The target is the cell division protein FtsZ C-terminal domain-containing protein from Arcobacteraceae, possibly just one domain of it: MNENIIVDDADYKTILSKGGRVERFSGSFHNNDSEESVLKPIMNDLKYAKGLLVKFTLSNEDLSLGDIEKFMIKINEITNKDAAIIFGVYYEDLKAGTFKCDILISGLPEN

The starting design is a 68-residue minibinder: QSERERHDLFAKMILARIGKNLPNSNDAESLRRQRSFLEKLKEEYPDLSPEVREKIDETIALIDEKLQ

Computed backbone of the complex, before any changes:
């Protein structure tokens, strides 16, 4: 198992059980990208979500936590304080200075 | 928000995640990886508050108990 902070089936069930509309966000980024530029496409969704499952995949060559810290802090700041937020951190053979972020967003209001 | 407050918040978010999973976590490799992540927090953030550092150490001790 390659996971450093585990997300399991119970975690997915917790987030999906919030009901409402569900959205997914996925992308590959550079560690130097700003939080605003990365999160801008989902800013509204983050604000209104009742559940978030956030998975970071880091490069095995990058040992610093500082790069994901800024994103985790920003997500926490934007998101409703009553929402459930679950974080996972994994490592893969990615190019150094890059990471992947996958977010499952649940409990959104109807369009 | 000071750097210490930001580092404390980040560490608390990780601690909440590991703490929630710990009662159901029985895979030794998974436990060792979580333990390693907690040690990395202390190493990278030497300015963590005593309260947060104590919680990290407590969580590591619980992991070590399960690894016996």
């Amino acid at each position: 198992m390659n996971e450093n902070i585990i997300v399991d089936d119970a975690d997915y069930k917790t987030i999906l059980s919030k009901g409402g509309r569900v959205e997914r966000f996925s992308g590959s980024f550079h560690n130097n990208d700003s939080e605003e530029s990365v999160l801008k496409p989902i800013m509204n969704d983050l604000k209104y979500a009742k559940g978030l499952l956030v998975k970071f995949t880091l490069s095995n060559e990058d040992l610093s936590l500082g790069d994901i810290e800024k994103f985790m802090i920003k997500i926490n700041e934007i998101t409703n304080k009553d929402a459930a937020i679950i974080f996972g951190v994994y490592y893969e053979d990615l190019k150094a200075g890059t990471f992947k972020c996958d977010i499952l967003i649940s409990g959104l209001p109807e369009n | 928000q000071s750097e210490r407050e930001r580092h404390d918040l980040f560490a608390k978010m990780i601690l909440a995640r590991i703490g929630k999973n710990l009662p159901n976590s029985n895979d030794a490799e998974s436990l060792r990886r979580q333990r390693s992540f907690l040690e990395k927090l202390k190493e990278e953030y030497p300015d963590l508050s005593p309260e947060v550092r104590e919680k990290i150490d407590e969580t590591i001790a619980l992991i070590d108990e399960k690894l016996q």

The site combines a target helix bearing L65, I68, E69, M72 and I73 with strand residues including I5, F87 and V89, and nearby I6 and D11. The binder meets it with its first two helices. All structures and changes in binding described here are computed, not measured. Residues belong to the binder unless assigned to the target.

## Design 1: Q1M/S30I

Q1 makes no lasting target contact, and S30, in helix 2, grazes target I6. The variant is predicted to bind more strongly and becomes the working design. M1 stays free, while I30 packs against target I6. That hydrophobic contact is the likelier cause, though neither substitution is tested alone.

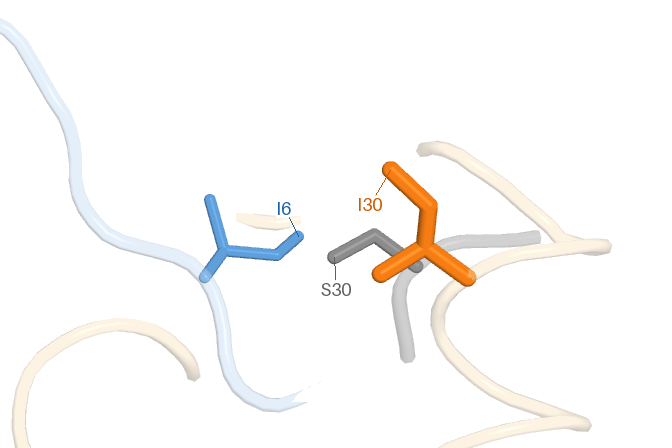
S30I beside target I6, with the old side chain gray, the new one orange and target residues blue. Throughout, dashed lines are the polar contacts of just the one model drawn; the text goes by what most predictions agree on, which may be fewer bonds.

## Design 2: L9K/F10Y

In helix 1, L9 rests on target I73, and F10 on target L65, I68, E69 and M72. The predicted advantage lies with the working design, by a wide margin. K9 hydrogen-bonds to target N76 and Y10 to the target L65 backbone, but K40 and L41 lose contacts. Polar groups probably suit this greasy patch poorly, even when they find partners.

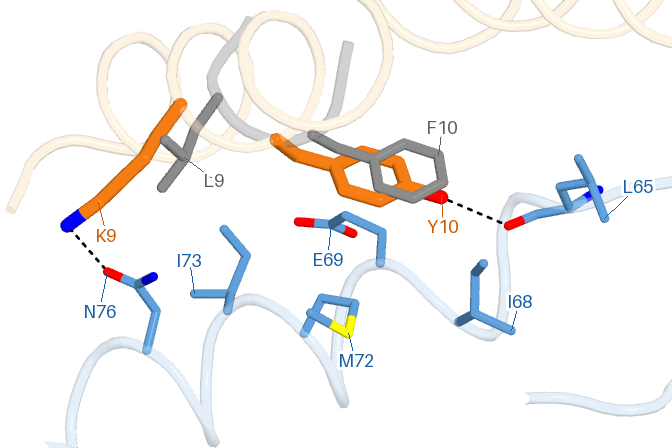
L9K/F10Y with target L65, I68, E69, M72, I73 and N76.

## Design 3: R17N/Y45L

R17 packs on target I5 and I86, hydrogen-bonds to the backbone of target I6 and F87, and forms a salt bridge with target D11. Y45, in a loop, touches target L65 and hydrogen-bonds to target E69. Predicted binding falls sharply, with no reliable placement of the binder. Asparagine presumably lacks arginine's reach and charge, though losing the ring at 45 may contribute.

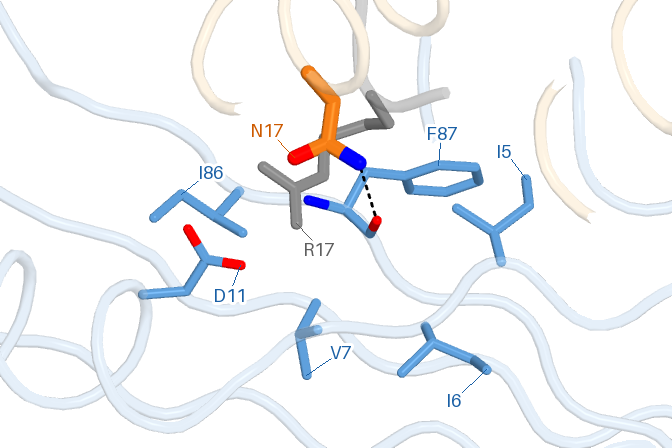
R17N with target I5, I6, D11, I86 and F87.

## Design 4: R6F/F37Y

R6 pairs with target E69 and leans on target I73, while F37, in helix 2, sits against target I5, L65 and V89. Together the substitutions produce a large predicted loss, and the complex becomes uncertain. A hydroxyl among hydrophobic side chains could be costly, as could removing the charge at 6.

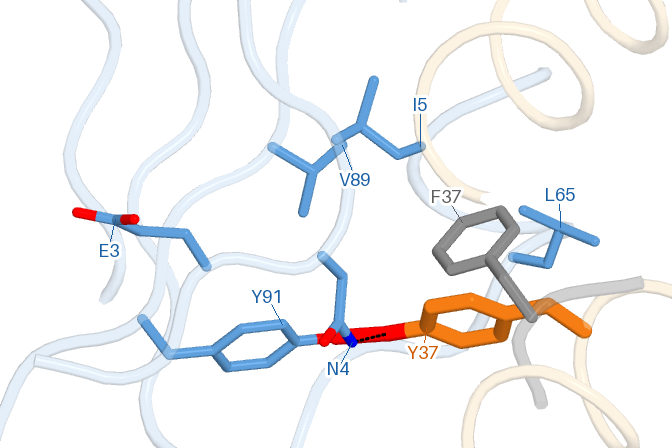
F37Y with target I5, L65, V89 and Y91.

## Design 5: F10L/R33K

F10 lies on the target helix, and R33 touches target N2 and hydrogen-bonds to the target M1 backbone. This variant is a far weaker predicted binder, with no dependable pose. Leucine may underfill the ring's space, and lysine offers fewer hydrogen-bond donors than arginine.

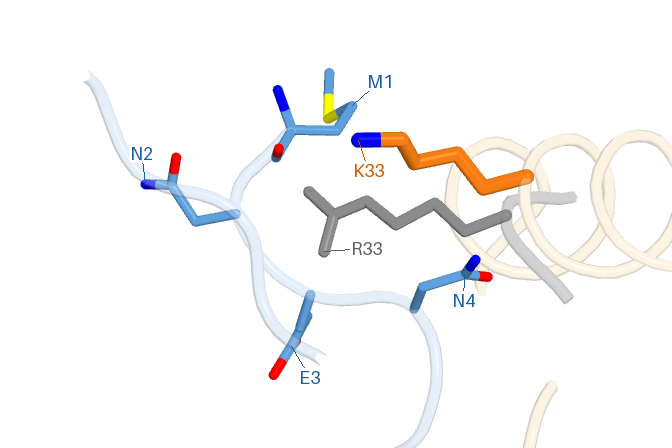
R33K with target M1, N2, E3 and N4.

## Design 6: L9A/F37H

L9 covers target I73, and F37 meets target I5, L65 and V89. The calculation strongly favors the working design and cannot place the variant confidently. Both substitutions give up hydrophobic surface, a plausible reason for the loss.

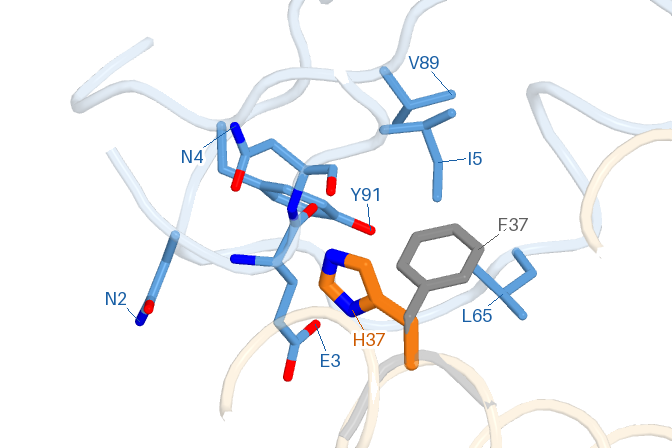
F37H, laid onto the earlier design's pose, with target I5, L65 and V89.

## Design 7: F10Y/F37I

Both phenylalanines touch target L65, from different binder helices. Predicted affinity drops steeply, and no trustworthy arrangement emerges. Tyrosine again brings a hydroxyl to a largely nonpolar patch, while isoleucine, branched near the backbone, may fit poorly at 37.

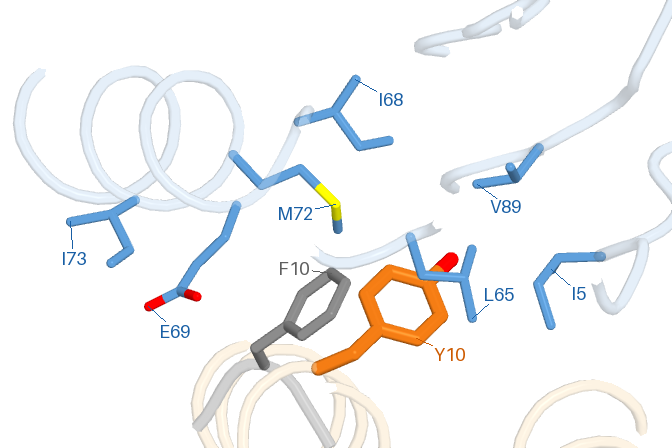
F10Y with target L65, I68, E69, M72 and I73.

## Design 8: F10L/F37I

The same two rings, which span the patch from target M72 to V89, both become aliphatic. The result is a large loss in modelled binding, again without a settled pose. Hydrophobicity alone seems insufficient, so shape probably matters at one or both positions.

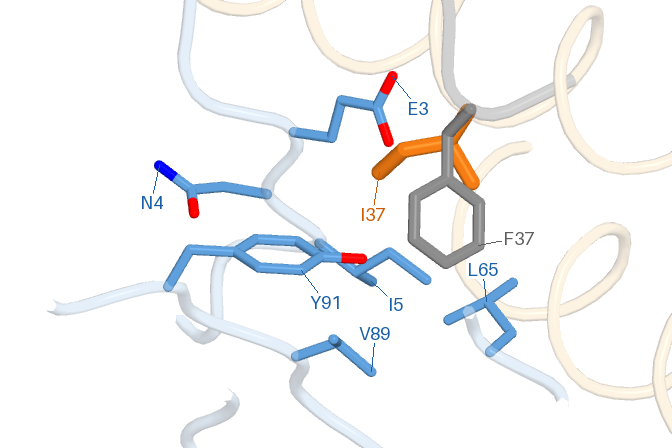
F37I with target I5, L65, V89 and Y91.

## Design 9: R6K/Y45W

R6 makes a salt bridge to target E69, and Y45 a hydrogen bond. The variant is predicted to bind about as well as the working design, which is retained. Both interactions disappear, but K6 still packs on target I73 and W45 on target L65 and E69. H7 now hydrogen-bonds to target E69, perhaps compensating.

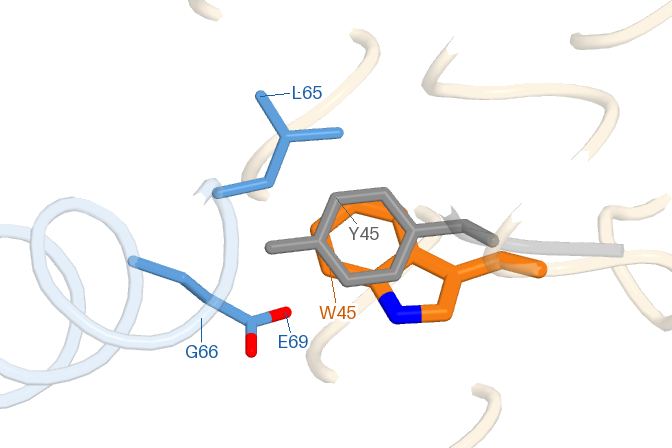
Y45W with target L65, G66 and E69.

## Design 10: N21Q/S36R

N21, late in helix 1, hydrogen-bonds to the target I6 backbone, while S36 has no stable contact. Here the prediction favors the working design. Q21 keeps the hydrogen bond and R36 finds no partner, so the contacts do not explain the loss.

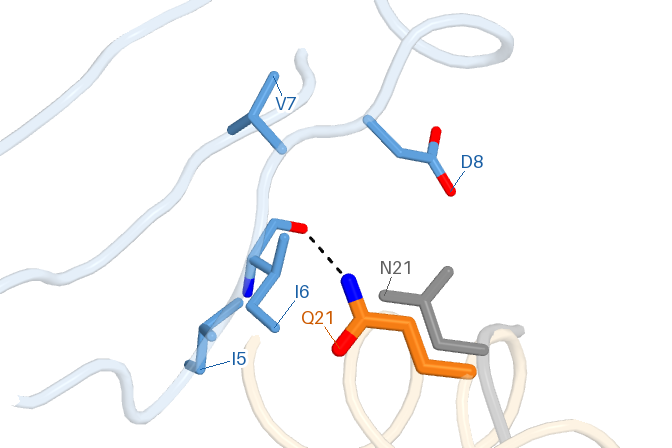
N21Q with target I5, I6, V7 and D8.

## Design 11: I14V/Y45F

I14, in helix 1, packs on target I5, and Y45 offers its hydroxyl to target E69. Predicted affinity is essentially flat, and neither substitution is kept. V14 only brushes target I5 and F87, while F45 lies against target L65, G66 and E69. As with tryptophan, the ring seems to suffice without the hydroxyl.

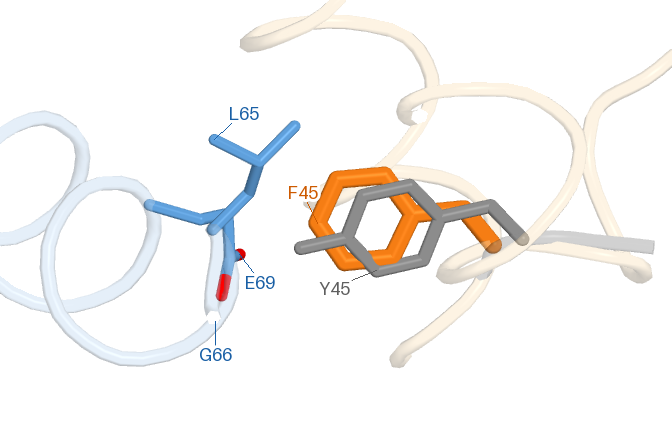
Y45F with target L65, G66 and E69.

## Design 12: N21Q/F37M

N21 bonds to the target I6 backbone, and F37 contacts target I5, L65 and V89. The pair produces a predicted gain and is carried forward. Q21 keeps its bond, M37 retains the ring's partners and adds target N4, and E44 gains a hydrogen bond to target S64. Flexible, nonpolar methionine may fit where tyrosine, histidine and isoleucine do not. N21Q also appeared in a weaker design, which points toward M37 without isolating it.

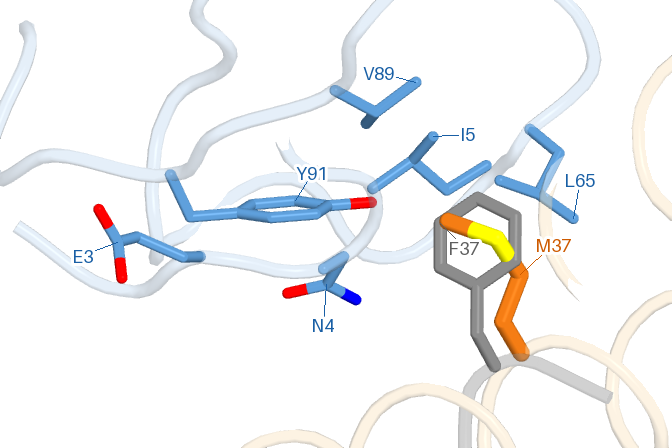
F37M with target N4, I5, L65 and V89.

## Design 13: R6K/L22V

In the current model R6 only packs on target I73, and L22 has no persistent target contact. The variant is a stronger predicted binder and becomes the working design. K6 merely skims target E69 and I73, V22 stays free, and Q21 now packs on target I6. A subtle adjustment of helix 1 is possible, but the contacts leave the cause unclear.

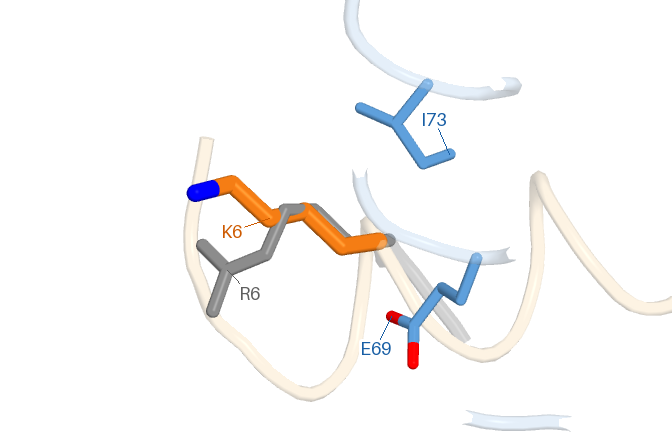
R6K with target E69 and I73.

## Design 14: Q21F/L41K

Q21 packs on target I6 and bonds to its backbone, while L41, in helix 2, covers target L65. The working design has a large predicted advantage. F21 keeps the packing but cannot make the hydrogen bond, and K41 leaves target L65. I18 and R33 also lose contacts, which a new salt bridge from K20 to target D11 apparently cannot offset. Either substitution could be responsible.

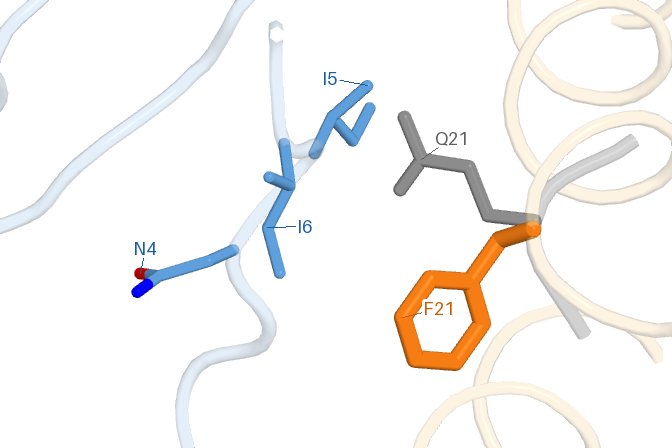
Q21F with target N4, I5 and I6.

## Design 15: N24T/S25Q

N24 and S25, where helix 1 runs into a loop, have no regular target partners. Computed affinity holds about level, so the working design stays. Q25 grazes target I6, K6 settles on target I73, and E44 loses its bond to target S64. These shifts may be too small to matter.

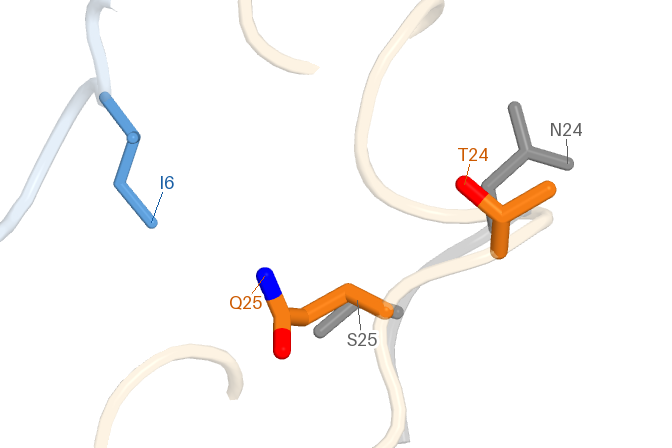
N24T/S25Q with target I6.

## Design 16: D8N/E39V

Neither D8 in helix 1 nor E39 in helix 2 engages the target steadily. Removing both charges produces no net change in predicted binding, and the pair is not adopted. The new side chains are equally unengaged, which probably explains the tolerance.

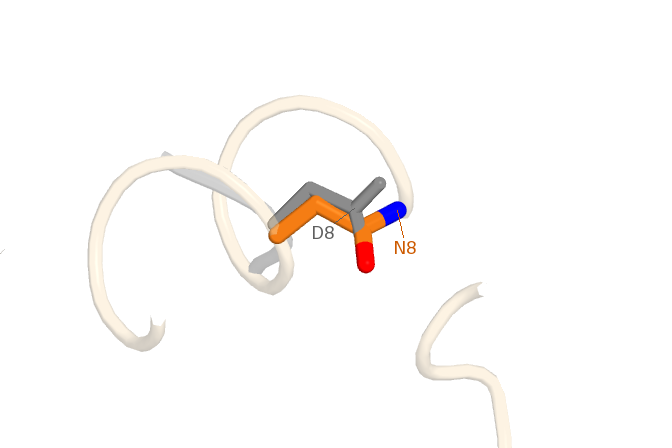
D8N, with no target residue close enough to draw.

## Design 17: A28P/K55Q

A28 in helix 2 and K55 in helix 3 both lack lasting target contacts. The variant is predicted to bind much like the working design, which stands. Neither replacement engages the target, and proline is perhaps tolerated because it sits near the start of its helix.

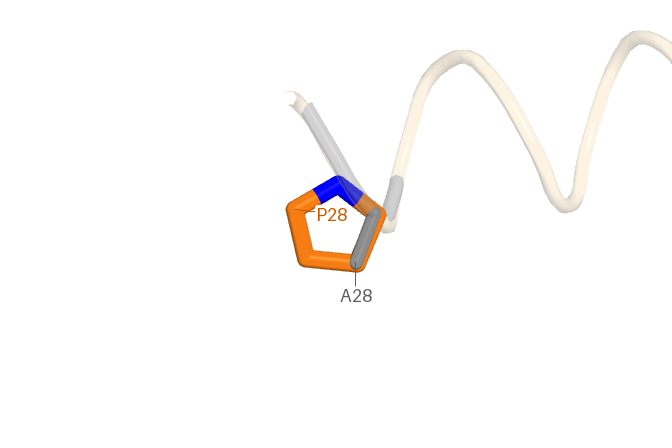
A28P, with no target residue within drawing range.

## The final design

Design 13 is the best overall, carrying Q1M/R6K/N21Q/L22V/S30I/F37M. It is predicted to bind far better than the start, with a confidently modelled interface.

Its sequence is: MSEREKHDLFAKMILARIGKQVPNSNDAEILRRQRSMLEKLKEEYPDLSPEVREKIDETIALIDEKLQ

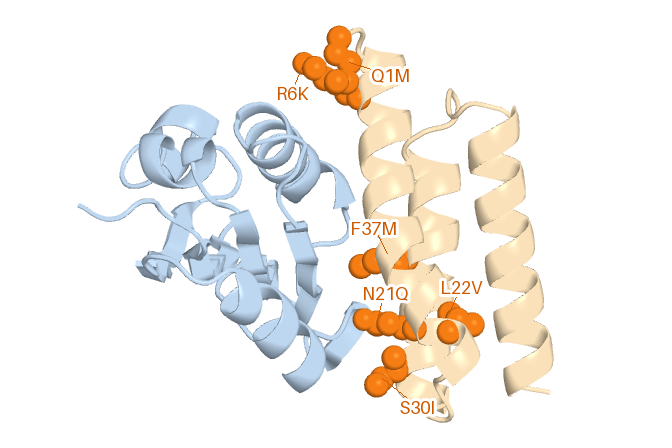
The final complex, with the target pale blue, the binder pale orange and side chains that differ from the start as orange spheres.

## What this target wants

The predictions favor a closely fitted hydrophobic center: F10 on target L65, I68, E69 and M72, L9 on target I73, M37 against target I5, L65 and V89, and L41 on target L65. M13, I14 and I18 extend this surface, and I30 adds cover for target I6.

Around that center, they favor polar side chains that reach the target backbone. R17 does so while pairing with target D11, and Q21, R33, Q34 and E44 supply further hydrogen bonds. Position 45 accepts any of the aromatic rings tried, position 6 accepts lysine, and the substitutions at 8, 24, 25, 28, 39 and 55 make little predicted difference.

The models argue against charged or polar groups in the hydrophobic center, smaller residues at 9 or 10, isoleucine at 37, and giving up the hydrogen bonding at 17 or 21. Because every substitution came with a partner, these preferences for individual positions remain inferences.